Researcher: How does a nanobody grip a surface where helix meets strand, offering greasy side chains to cover alongside polar groups that need partners? The target is a DUF6894 domain-containing protein from Microvirga: MSSRYYFNLTDGNQIICDDEGLQLADINTAVGYATKAIEELRAEAPSPSEEWLGWRMEITNGTGEVVWVIPLEPWPLRACSLH

The starting nanobody, numbered sequentially like the target rather than by an antibody scheme, is: QVQLVESGGGLVQAGGSLRLSCAASGRTDSIIAVGWFRQAPGKEREIVGAIIWNVDVAYYADSVRGRVTISRDYAQNTVYLQMNSLKPEDTAVYYCAANVADESSGEFYEDDYDYWGQGTQVTVSS

A model of the two together, with the target as the first chain:
Amino acid sequence: MSSRYYFNLTDGNQIICDDEGLQLADINTAVGYATKAIEELRAEAPSPSEEWLGWRMEITNGTGEVVWVIPLEPWPLRACSLH
Amino acid sequence: QVQLVESGGGLVQAGGSLRLSCAASGRTDSIIAVGWFRQAPGKEREIVGAIIWNVDVAYYADSVRGRVTISRDYAQNTVYLQMNSLKPEDTAVYYCAANVADESSGEFYEDDYDYWGQGTQVTVSS
């Protein structure tokens, strides 16, 4: 069954909410859509690493549960792991 | 369930190239991402890069950026790691790993991956 997914942007302090969402077949499709959209944003930004530092896209389902997170930076910091 | 099998490891001279394969089977339609990891003797396992299964987008760790390429063959459910300009420091066991939507929520960290292959040894001689 298809589900509605919402694509919110946040830096932890601010949230840009997607109030409409998209009806998509599954989360695989939602992650693919979001990944492509972020790649397009990165290609258009003059200084993407500085402008989008700390920002991420959070994909939620219809109940508001965050089901996937994609950083807007090309690769997130890994040195802060708390193993 | 998802099963992963790595192949293509071996001995190679410094400066050489090697292509690793990760064949996926089982519920491959549920995979969101496939990652490549490596573990050198006495070191922690580290990510090399990852590819999003249903789009042609890959991410790479800084330590290998410019020297590796991750790609997918949709017809064979196989992910490749092409490594070029190999150095002795690249000597490690290489693992592929996969995640699925209902068991994970990201693709950048080891803890995001639930299914792992057995590993394939890559040895780079000087």

Modeller: All structures and effects here are computed, and none has experimental confirmation. At the start, the binder's CDR1 and CDR2 meet the target helix running through Asn28 to Glu39, while CDR3 lies along the target strand around Trp68 and reaches the loop bearing Trp75.

Researcher: Would a binder with Ile52 to Val, Tyr59 to His, Ala101 to Ser and Gly106 to Thr be preferred over the start?

Modeller: No, the start is predicted to bind better. Its Tyr59 in CDR2 rests against target Trp75, while the other three only graze the target. Histidine offers a smaller, more polar ring, but the mutant has no reliable pose in which to check that explanation.

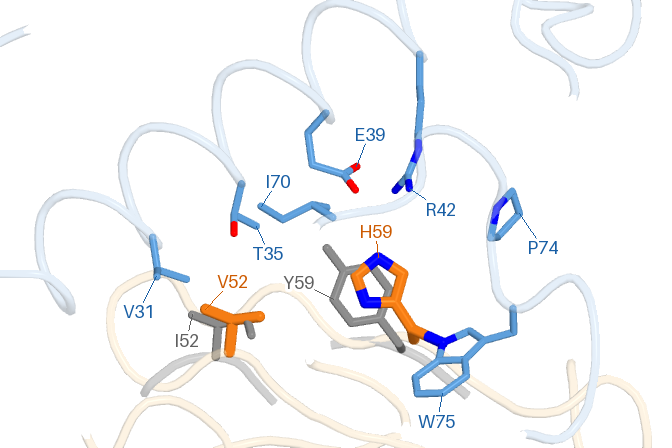
Binder edits Tyr59 to His and Ile52 to Val near target Trp75 and Val31, with old side chains gray, new ones orange and target residues blue. These views use one predicted model apiece and draw its polar contacts as dashes; the text counts only contacts that most of the models share.

Researcher: Evaluate Tyr59 to Trp with Phe108 to Tyr.

Modeller: The pair probably underperforms the start. Binder Phe108 in CDR3 lies against target Pro71, Trp75 and Pro76, a ring-rich patch suited to aromatics. Both edits preserve aromatic character, yet the docking becomes uncertain, which the old contacts do not explain.

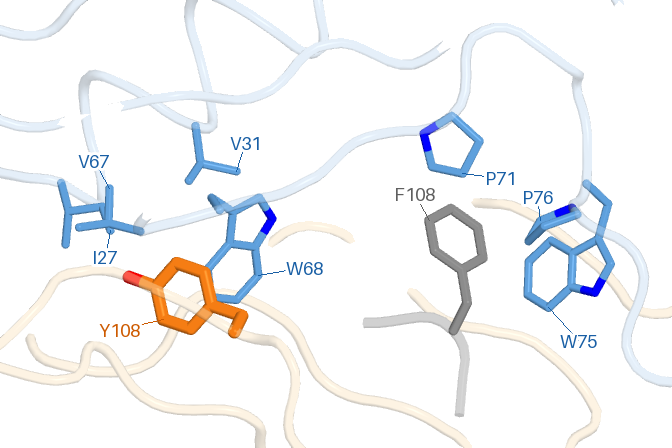
Phe108 to Tyr, overlaid on the earlier pose, near target Pro71, Trp75 and Pro76.

Researcher: Can Ile32 to Val with Tyr59 to Trp out-bind the start?

Modeller: No, it is predicted to fall short, without a dependable pose. Binder Ile32 in CDR1 touches target Val31 and Trp68, bridging helix and strand. Valine may cover less of that seam, or the larger ring may fit poorly here.

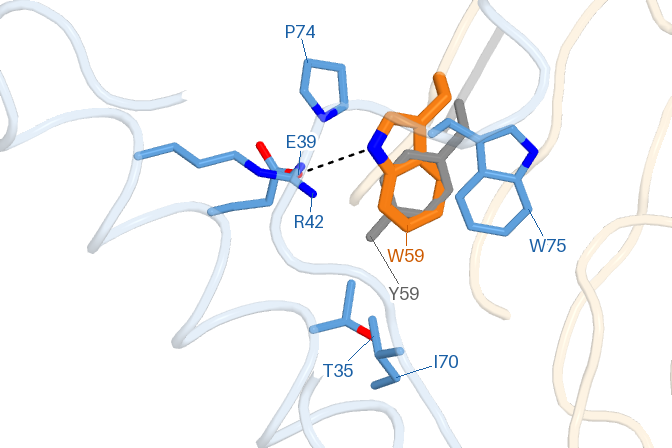
Tyr59 to Trp near target Glu39 and Trp75.

Researcher: Briefly: Asp29 to Leu, Glu107 to Leu, and binding?

Modeller: Predicted to impair it, leaving no clear placement. Binder Asp29 only brushes target Asn28, but Glu107 both leans on and hydrogen-bonds to target Trp68. A leucine side chain cannot make that bond, though either edit could be responsible.

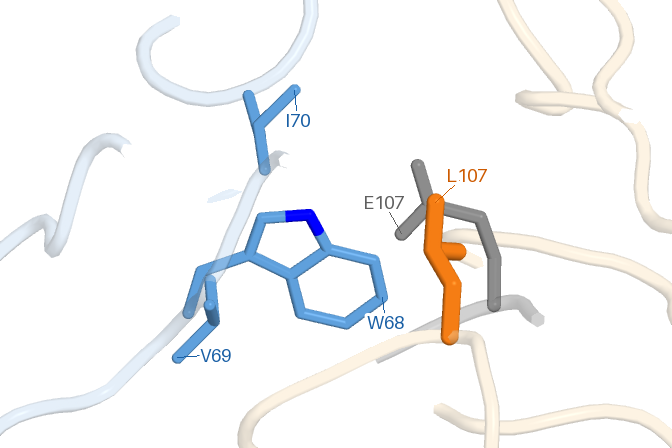
Glu107 to Leu beside target Trp68 and Val69.

Researcher: What would you expect from Tyr59 to Trp with Glu107 to Gly?

Modeller: Expect stronger binding, probably. The pose shifts: binder Trp59 leaves target Trp75 to cover Thr35, Glu39 and Pro71, and hydrogen-bonds to Glu39, as an indole NH can. Gly107 gives up the bond to target Trp68, but binder Ala33 now meets that ring and Ile52 settles against the helix. Some helix contacts from binder Ile32, Asn54 and Val55 disappear.

Since Trp59 also appears in two losing mutants, I infer that it needs this new seating, which glycine's flexibility may permit. Both edits carry forward as the current lead.

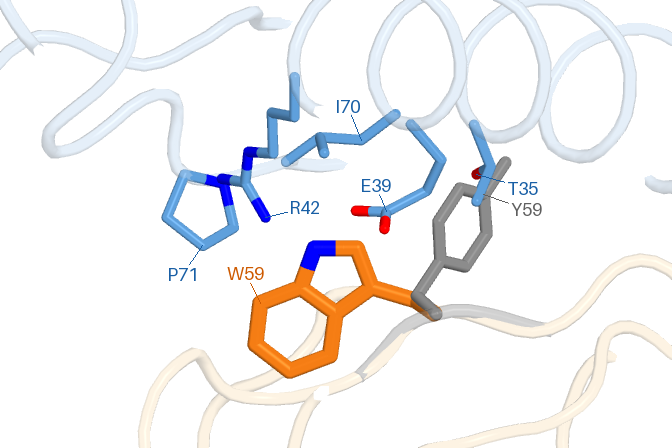
Tyr59 to Trp near target Thr35, Glu39 and Pro71, with the old binder overlaid on the new pose.

Researcher: Would Ile52 to Val with Val57 to Ile be preferred over the current lead?

Modeller: No, the lead is predicted to bind far better, and the mutant finds no convincing pose. Binder Ile52 covers target Asn28, Val31 and Gly32, while Val57 covers Gly32, Thr35 and Lys36. Glycine leaves the helix surface flat, so moving even one methyl group may spoil a close fit.

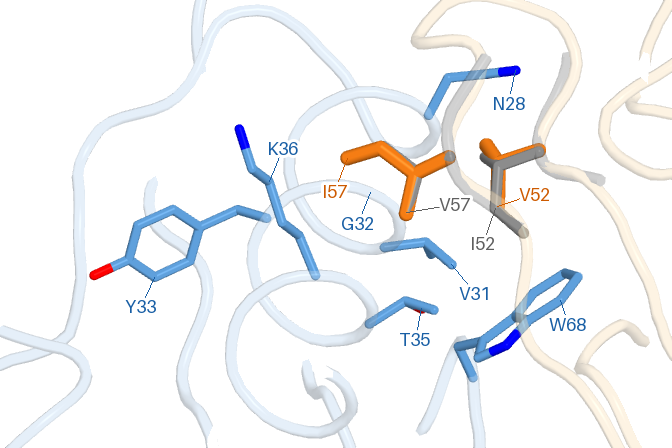
Val57 to Ile and Ile52 to Val, overlaid on the earlier pose, around target Gly32 and Thr35.

Researcher: How do Ile52 to Met and Gly106 to Asp compare with the lead?

Modeller: They probably underperform it by a wide margin, with the docking unresolved. Binder Gly106 makes backbone hydrogen bonds to target Val67 and Val69, pairing with the strand. Aspartate could crowd that pairing, while methionine replaces a branched helix contact with a floppier one.

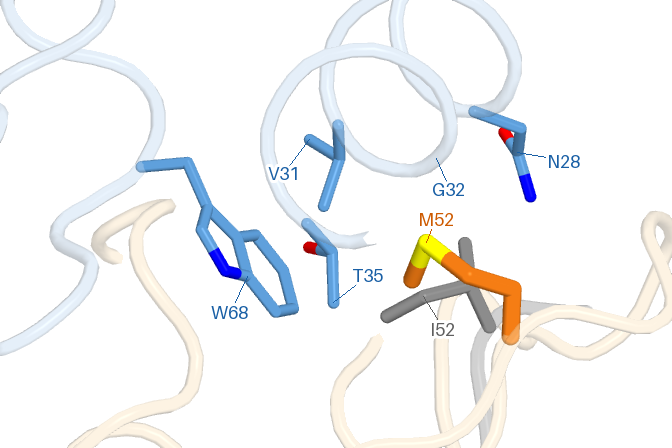
Ile52 to Met, overlaid on the earlier pose, near target Asn28, Val31 and Gly32.

Researcher: Can Ser105 to His, Gly106 to Ala, Gly107 to Trp and Phe108 to Leu together beat the lead?

Modeller: No, they fall far short in the prediction, and no firm pose emerges. This CDR3 stretch follows the target strand, with binder Phe108 against target Trp68, Ile70 and Pro71. Losing both glycines and that ring plausibly disrupts the loop's shape and packing.

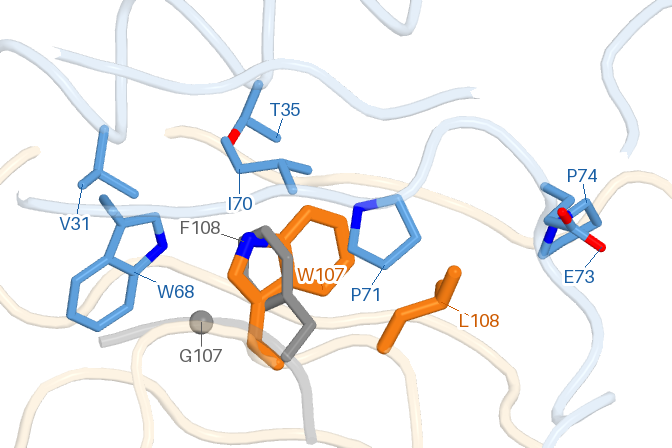
Phe108 to Leu and Gly107 to Trp near target Trp68, Ile70 and Pro71.

Researcher: In short, what about Ile32 to Thr, Ile52 to Phe, Ser105 to Asp and Gly107 to Arg?

Modeller: They sharply impair predicted binding, and the placement is unreliable. In the lead, binder Ile32 touches target Ile27 and Trp68. Threonine would bring a hydroxyl to that greasy patch and phenylalanine would add bulk against the helix, but the two new charges could also matter.

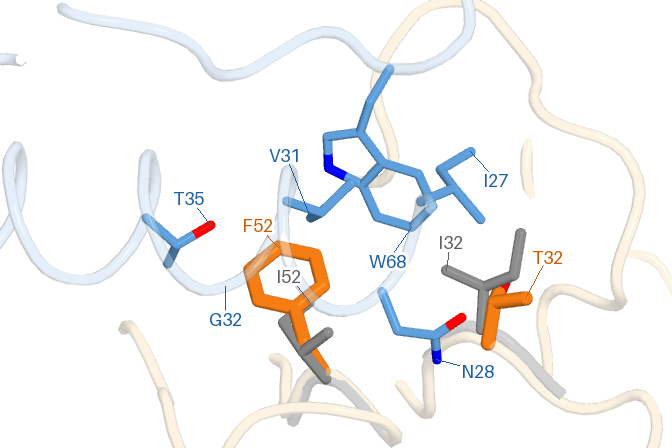
Ile52 to Phe and Ile32 to Thr, overlaid on the earlier pose, near target Ile27, Val31 and Trp68.

Researcher: What should I expect from Ile32 to Leu, Val57 to Thr, Gly106 to Thr and Phe108 to Ile?

Modeller: Expect much weaker binding, likely, with no trustworthy pose. All four binder positions touch the target in the lead. Branched threonine may obstruct the backbone pairing at 106, and isoleucine lacks the flat face that Phe108 presents to target Trp68 and Pro71.

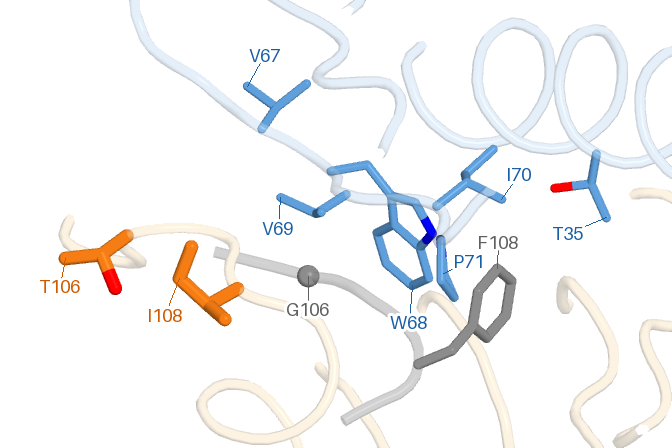
Phe108 to Ile and Gly106 to Thr, overlaid on the earlier pose, along target Val67 to Pro71.

Researcher: Would Ile32 to Phe with Ala33 to Val be favored over the lead?

Modeller: No, the lead is far ahead in predicted binding. Both CDR1 residues rest on target Trp68, and both edits add volume. Crowding is a reasonable guess, although the mutant's position is too uncertain to show it.

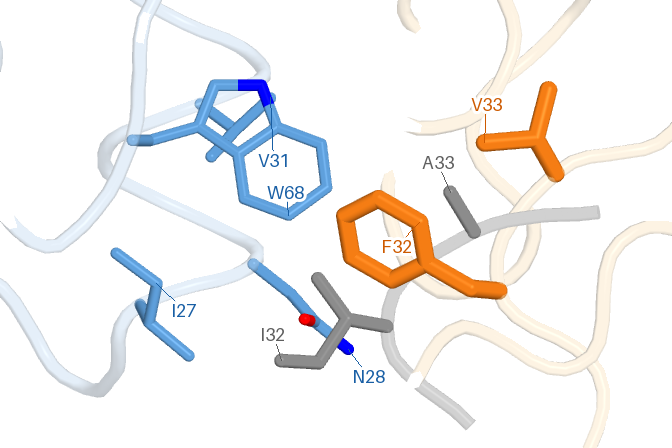
Ile32 to Phe and Ala33 to Val near target Ile27 and Trp68.

Researcher: Assess Ile31 to Arg, Ile32 to Val, Ala33 to Val and Ser105 to Val.

Modeller: They probably do much worse than the lead, with no settled docking. Binder Ile31 and Ser105 only skim target Asn28 and Val67, respectively. Enlarging Ala33 beside target Trp68 recurs here, making it a suspect without isolating it.

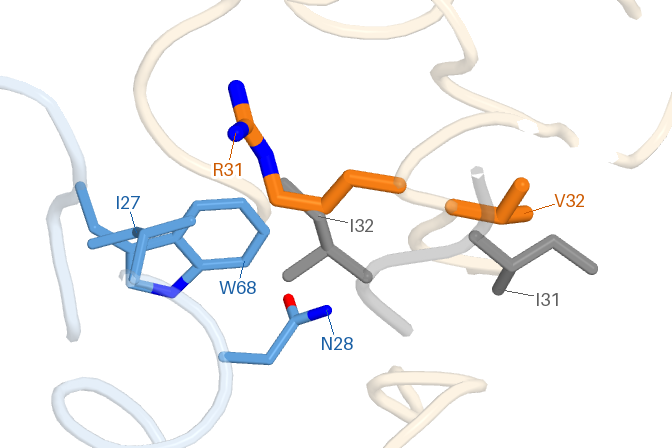
Ile31 to Arg and Ile32 to Val near target Ile27, Asn28 and Trp68.

Researcher: Can Ile32 to Tyr with Tyr109 to Asp out-bind the lead?

Modeller: No, it is modelled as far weaker and lacks a credible pose. A large ring at binder position 32 may not fit by target Ile27 and Trp68. Binder Tyr109 only grazes target Val69 and Pro71, but aspartate would put a charge near those nonpolar groups.

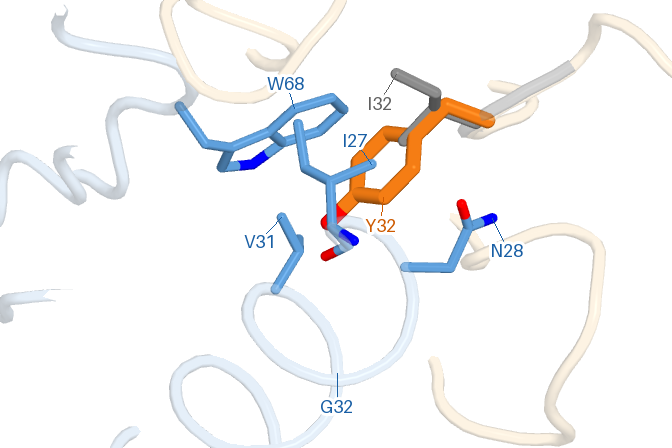
Ile32 to Tyr, overlaid on the earlier pose, near target Ile27 and Trp68.

Researcher: Briefly: Gly106 to Arg plus Gly107 to Tyr?

Modeller: Predicted binding suffers greatly, and the docking is uncertain. These edits replace just the two binder glycines along target Val67 to Val69. That suggests the backbone pairing needs room or flexibility at one or both positions.

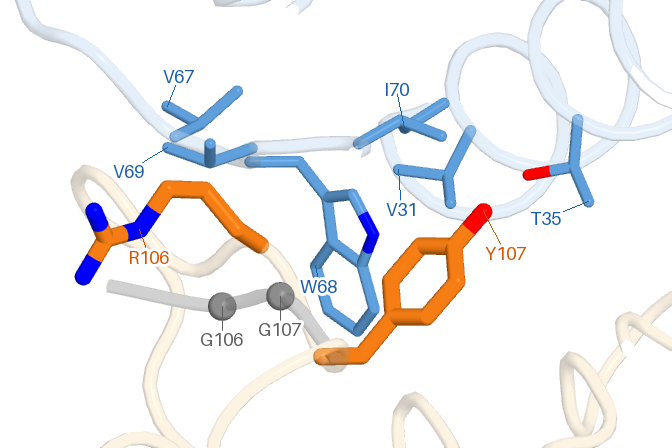
Gly106 to Arg and Gly107 to Tyr beside target Val67, Trp68 and Val69.

Researcher: What would you expect from Ile32 to Val with Phe108 to Tyr?

Modeller: Expect tighter binding, probably. Binder Tyr108 keeps the ring contacts with target Trp68, Ile70 and Pro71 and adds a hydrogen bond to Thr35, linking strand and helix. Binder Val32 loses target Ile27 but retains Trp68, and Ser105 closes on target Val67.

Each edit appears in a losing mutant of the starting design, so the shifted pose may be what lets the hydroxyl find a partner. Neither is tested alone, and both join the lead.

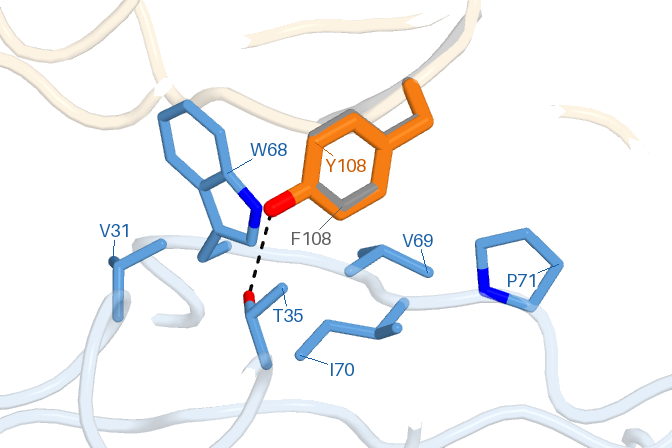
Phe108 to Tyr among target Thr35, Trp68, Ile70 and Pro71.

Researcher: Would Asn54 to Asp, Ser105 to Arg, Tyr109 to Phe and Asp111 to Gly be preferred over this lead?

Modeller: Yes, that mutant is predicted to bind better. Where binder Ser105 touches only target Val67, Arg105 spans Val66, Val67 and Val69, presumably using its long hydrocarbon stem. Binder Phe109 trades a glancing contact with target Pro71 for packing against Trp75. Binder positions 54 and 111 make no lasting contact before or after. Broader nonpolar coverage may explain the gain, and all four edits carry forward.

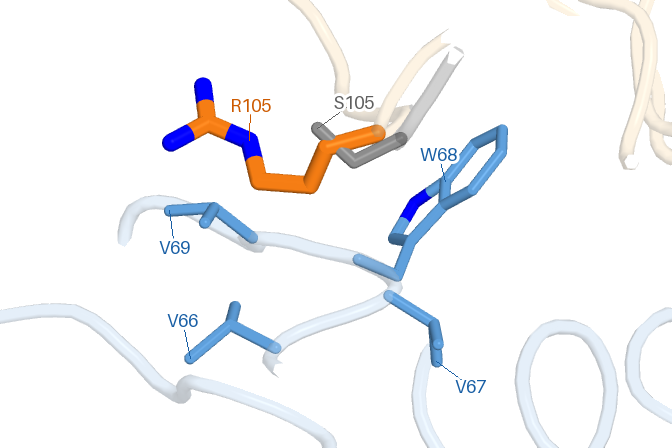
Ser105 to Arg along target Val66, Val67 and Val69.

Researcher: Evaluate Gly107 to Glu with Tyr108 to Phe.

Modeller: It probably underperforms the lead badly, with no dependable pose. Restoring these two starting residues removes the hydroxyl that bonds to target Thr35 and returns a side chain beside target Trp68. Phe108 is tolerated in an earlier lead, so I suspect glutamate suits this seating poorly.

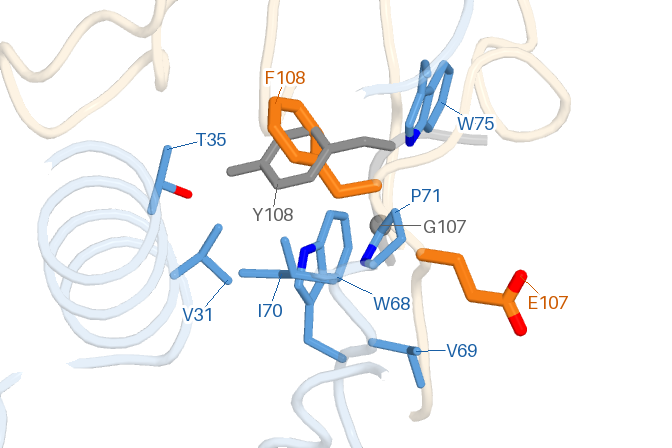
Tyr108 to Phe and Gly107 to Glu near target Thr35 and Trp68.

Researcher: Can Ala33 to Met, Trp53 to Tyr, Trp59 to Met and Arg105 to Tyr outdo the lead?

Modeller: No, the prediction is far weaker, and the binder sits differently. Met59 lies on target Trp68 and Val69, without Trp59's bond to Glu39. Binder Tyr53 loses the backbone bond to target Asn28, Met33 merely brushes target Val69, and Tyr105 leaves the valines to graze target Ile70 and Pro71. Several anchors vanish together, so none can take the blame alone.

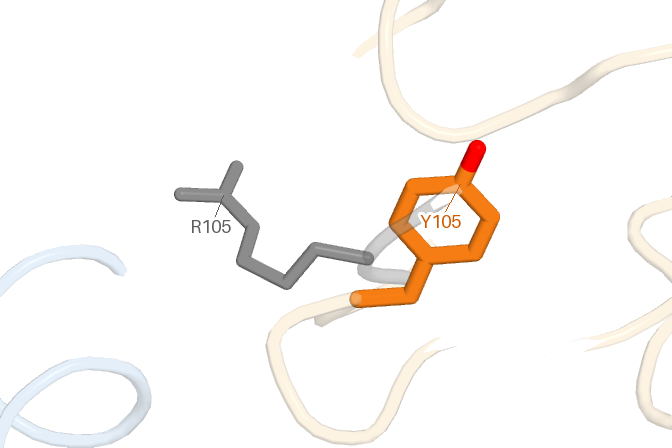
Arg105 to Tyr, with the old binder overlaid on the new pose and no target residue close enough to draw.

Researcher: Which design comes out best overall?

Modeller: The current lead, carrying Val32, Asp54, Trp59, Arg105, Gly107, Tyr108, Phe109 and Gly111. It is predicted to bind far better than the start, with moderate confidence in its interface: QVQLVESGGGLVQAGGSLRLSCAASGRTDSIVAVGWFRQAPGKEREIVGAIIWDVDVAWYADSVRGRVTISRDYAQNTVYLQMNSLKPEDTAVYYCAANVADESRGGYFEGDYDYWGQGTQVTVSS

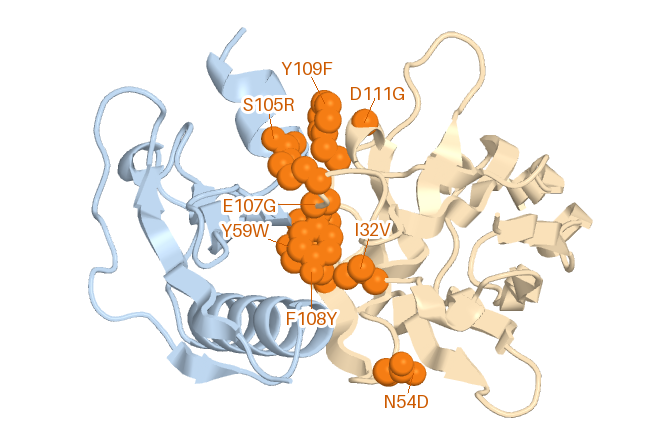
The final complex, with the target pale blue, the binder pale orange and side chains that differ from the start as orange spheres.

Researcher: What does this target want from a binder?

Modeller: Along the target helix, the predictions favor compact hydrophobic side chains at binder Ile52 and Val57, with backbone bonds from Ile31 and Trp53 to target Asn28. Binder Trp59 and Tyr108 bridge helix and strand, each combining ring packing with a hydrogen bond, to target Glu39 and Thr35 respectively. Framework Arg65 adds a salt bridge to target Glu39, though it sits near the like-charged target Arg42.

Along the strand, they favor small binder residues at 32 and 33 against target Trp68, glycines at 106 and 107 for close backbone pairing, and a long Arg105 over the target's valines, with Phe109 reaching target Trp75. They disfavor mutants that add bulk at 32 or 33, replace those glycines, reshape 52 or 57, or remove the rings at 59 and 108, although each of these lessons rests on combined edits.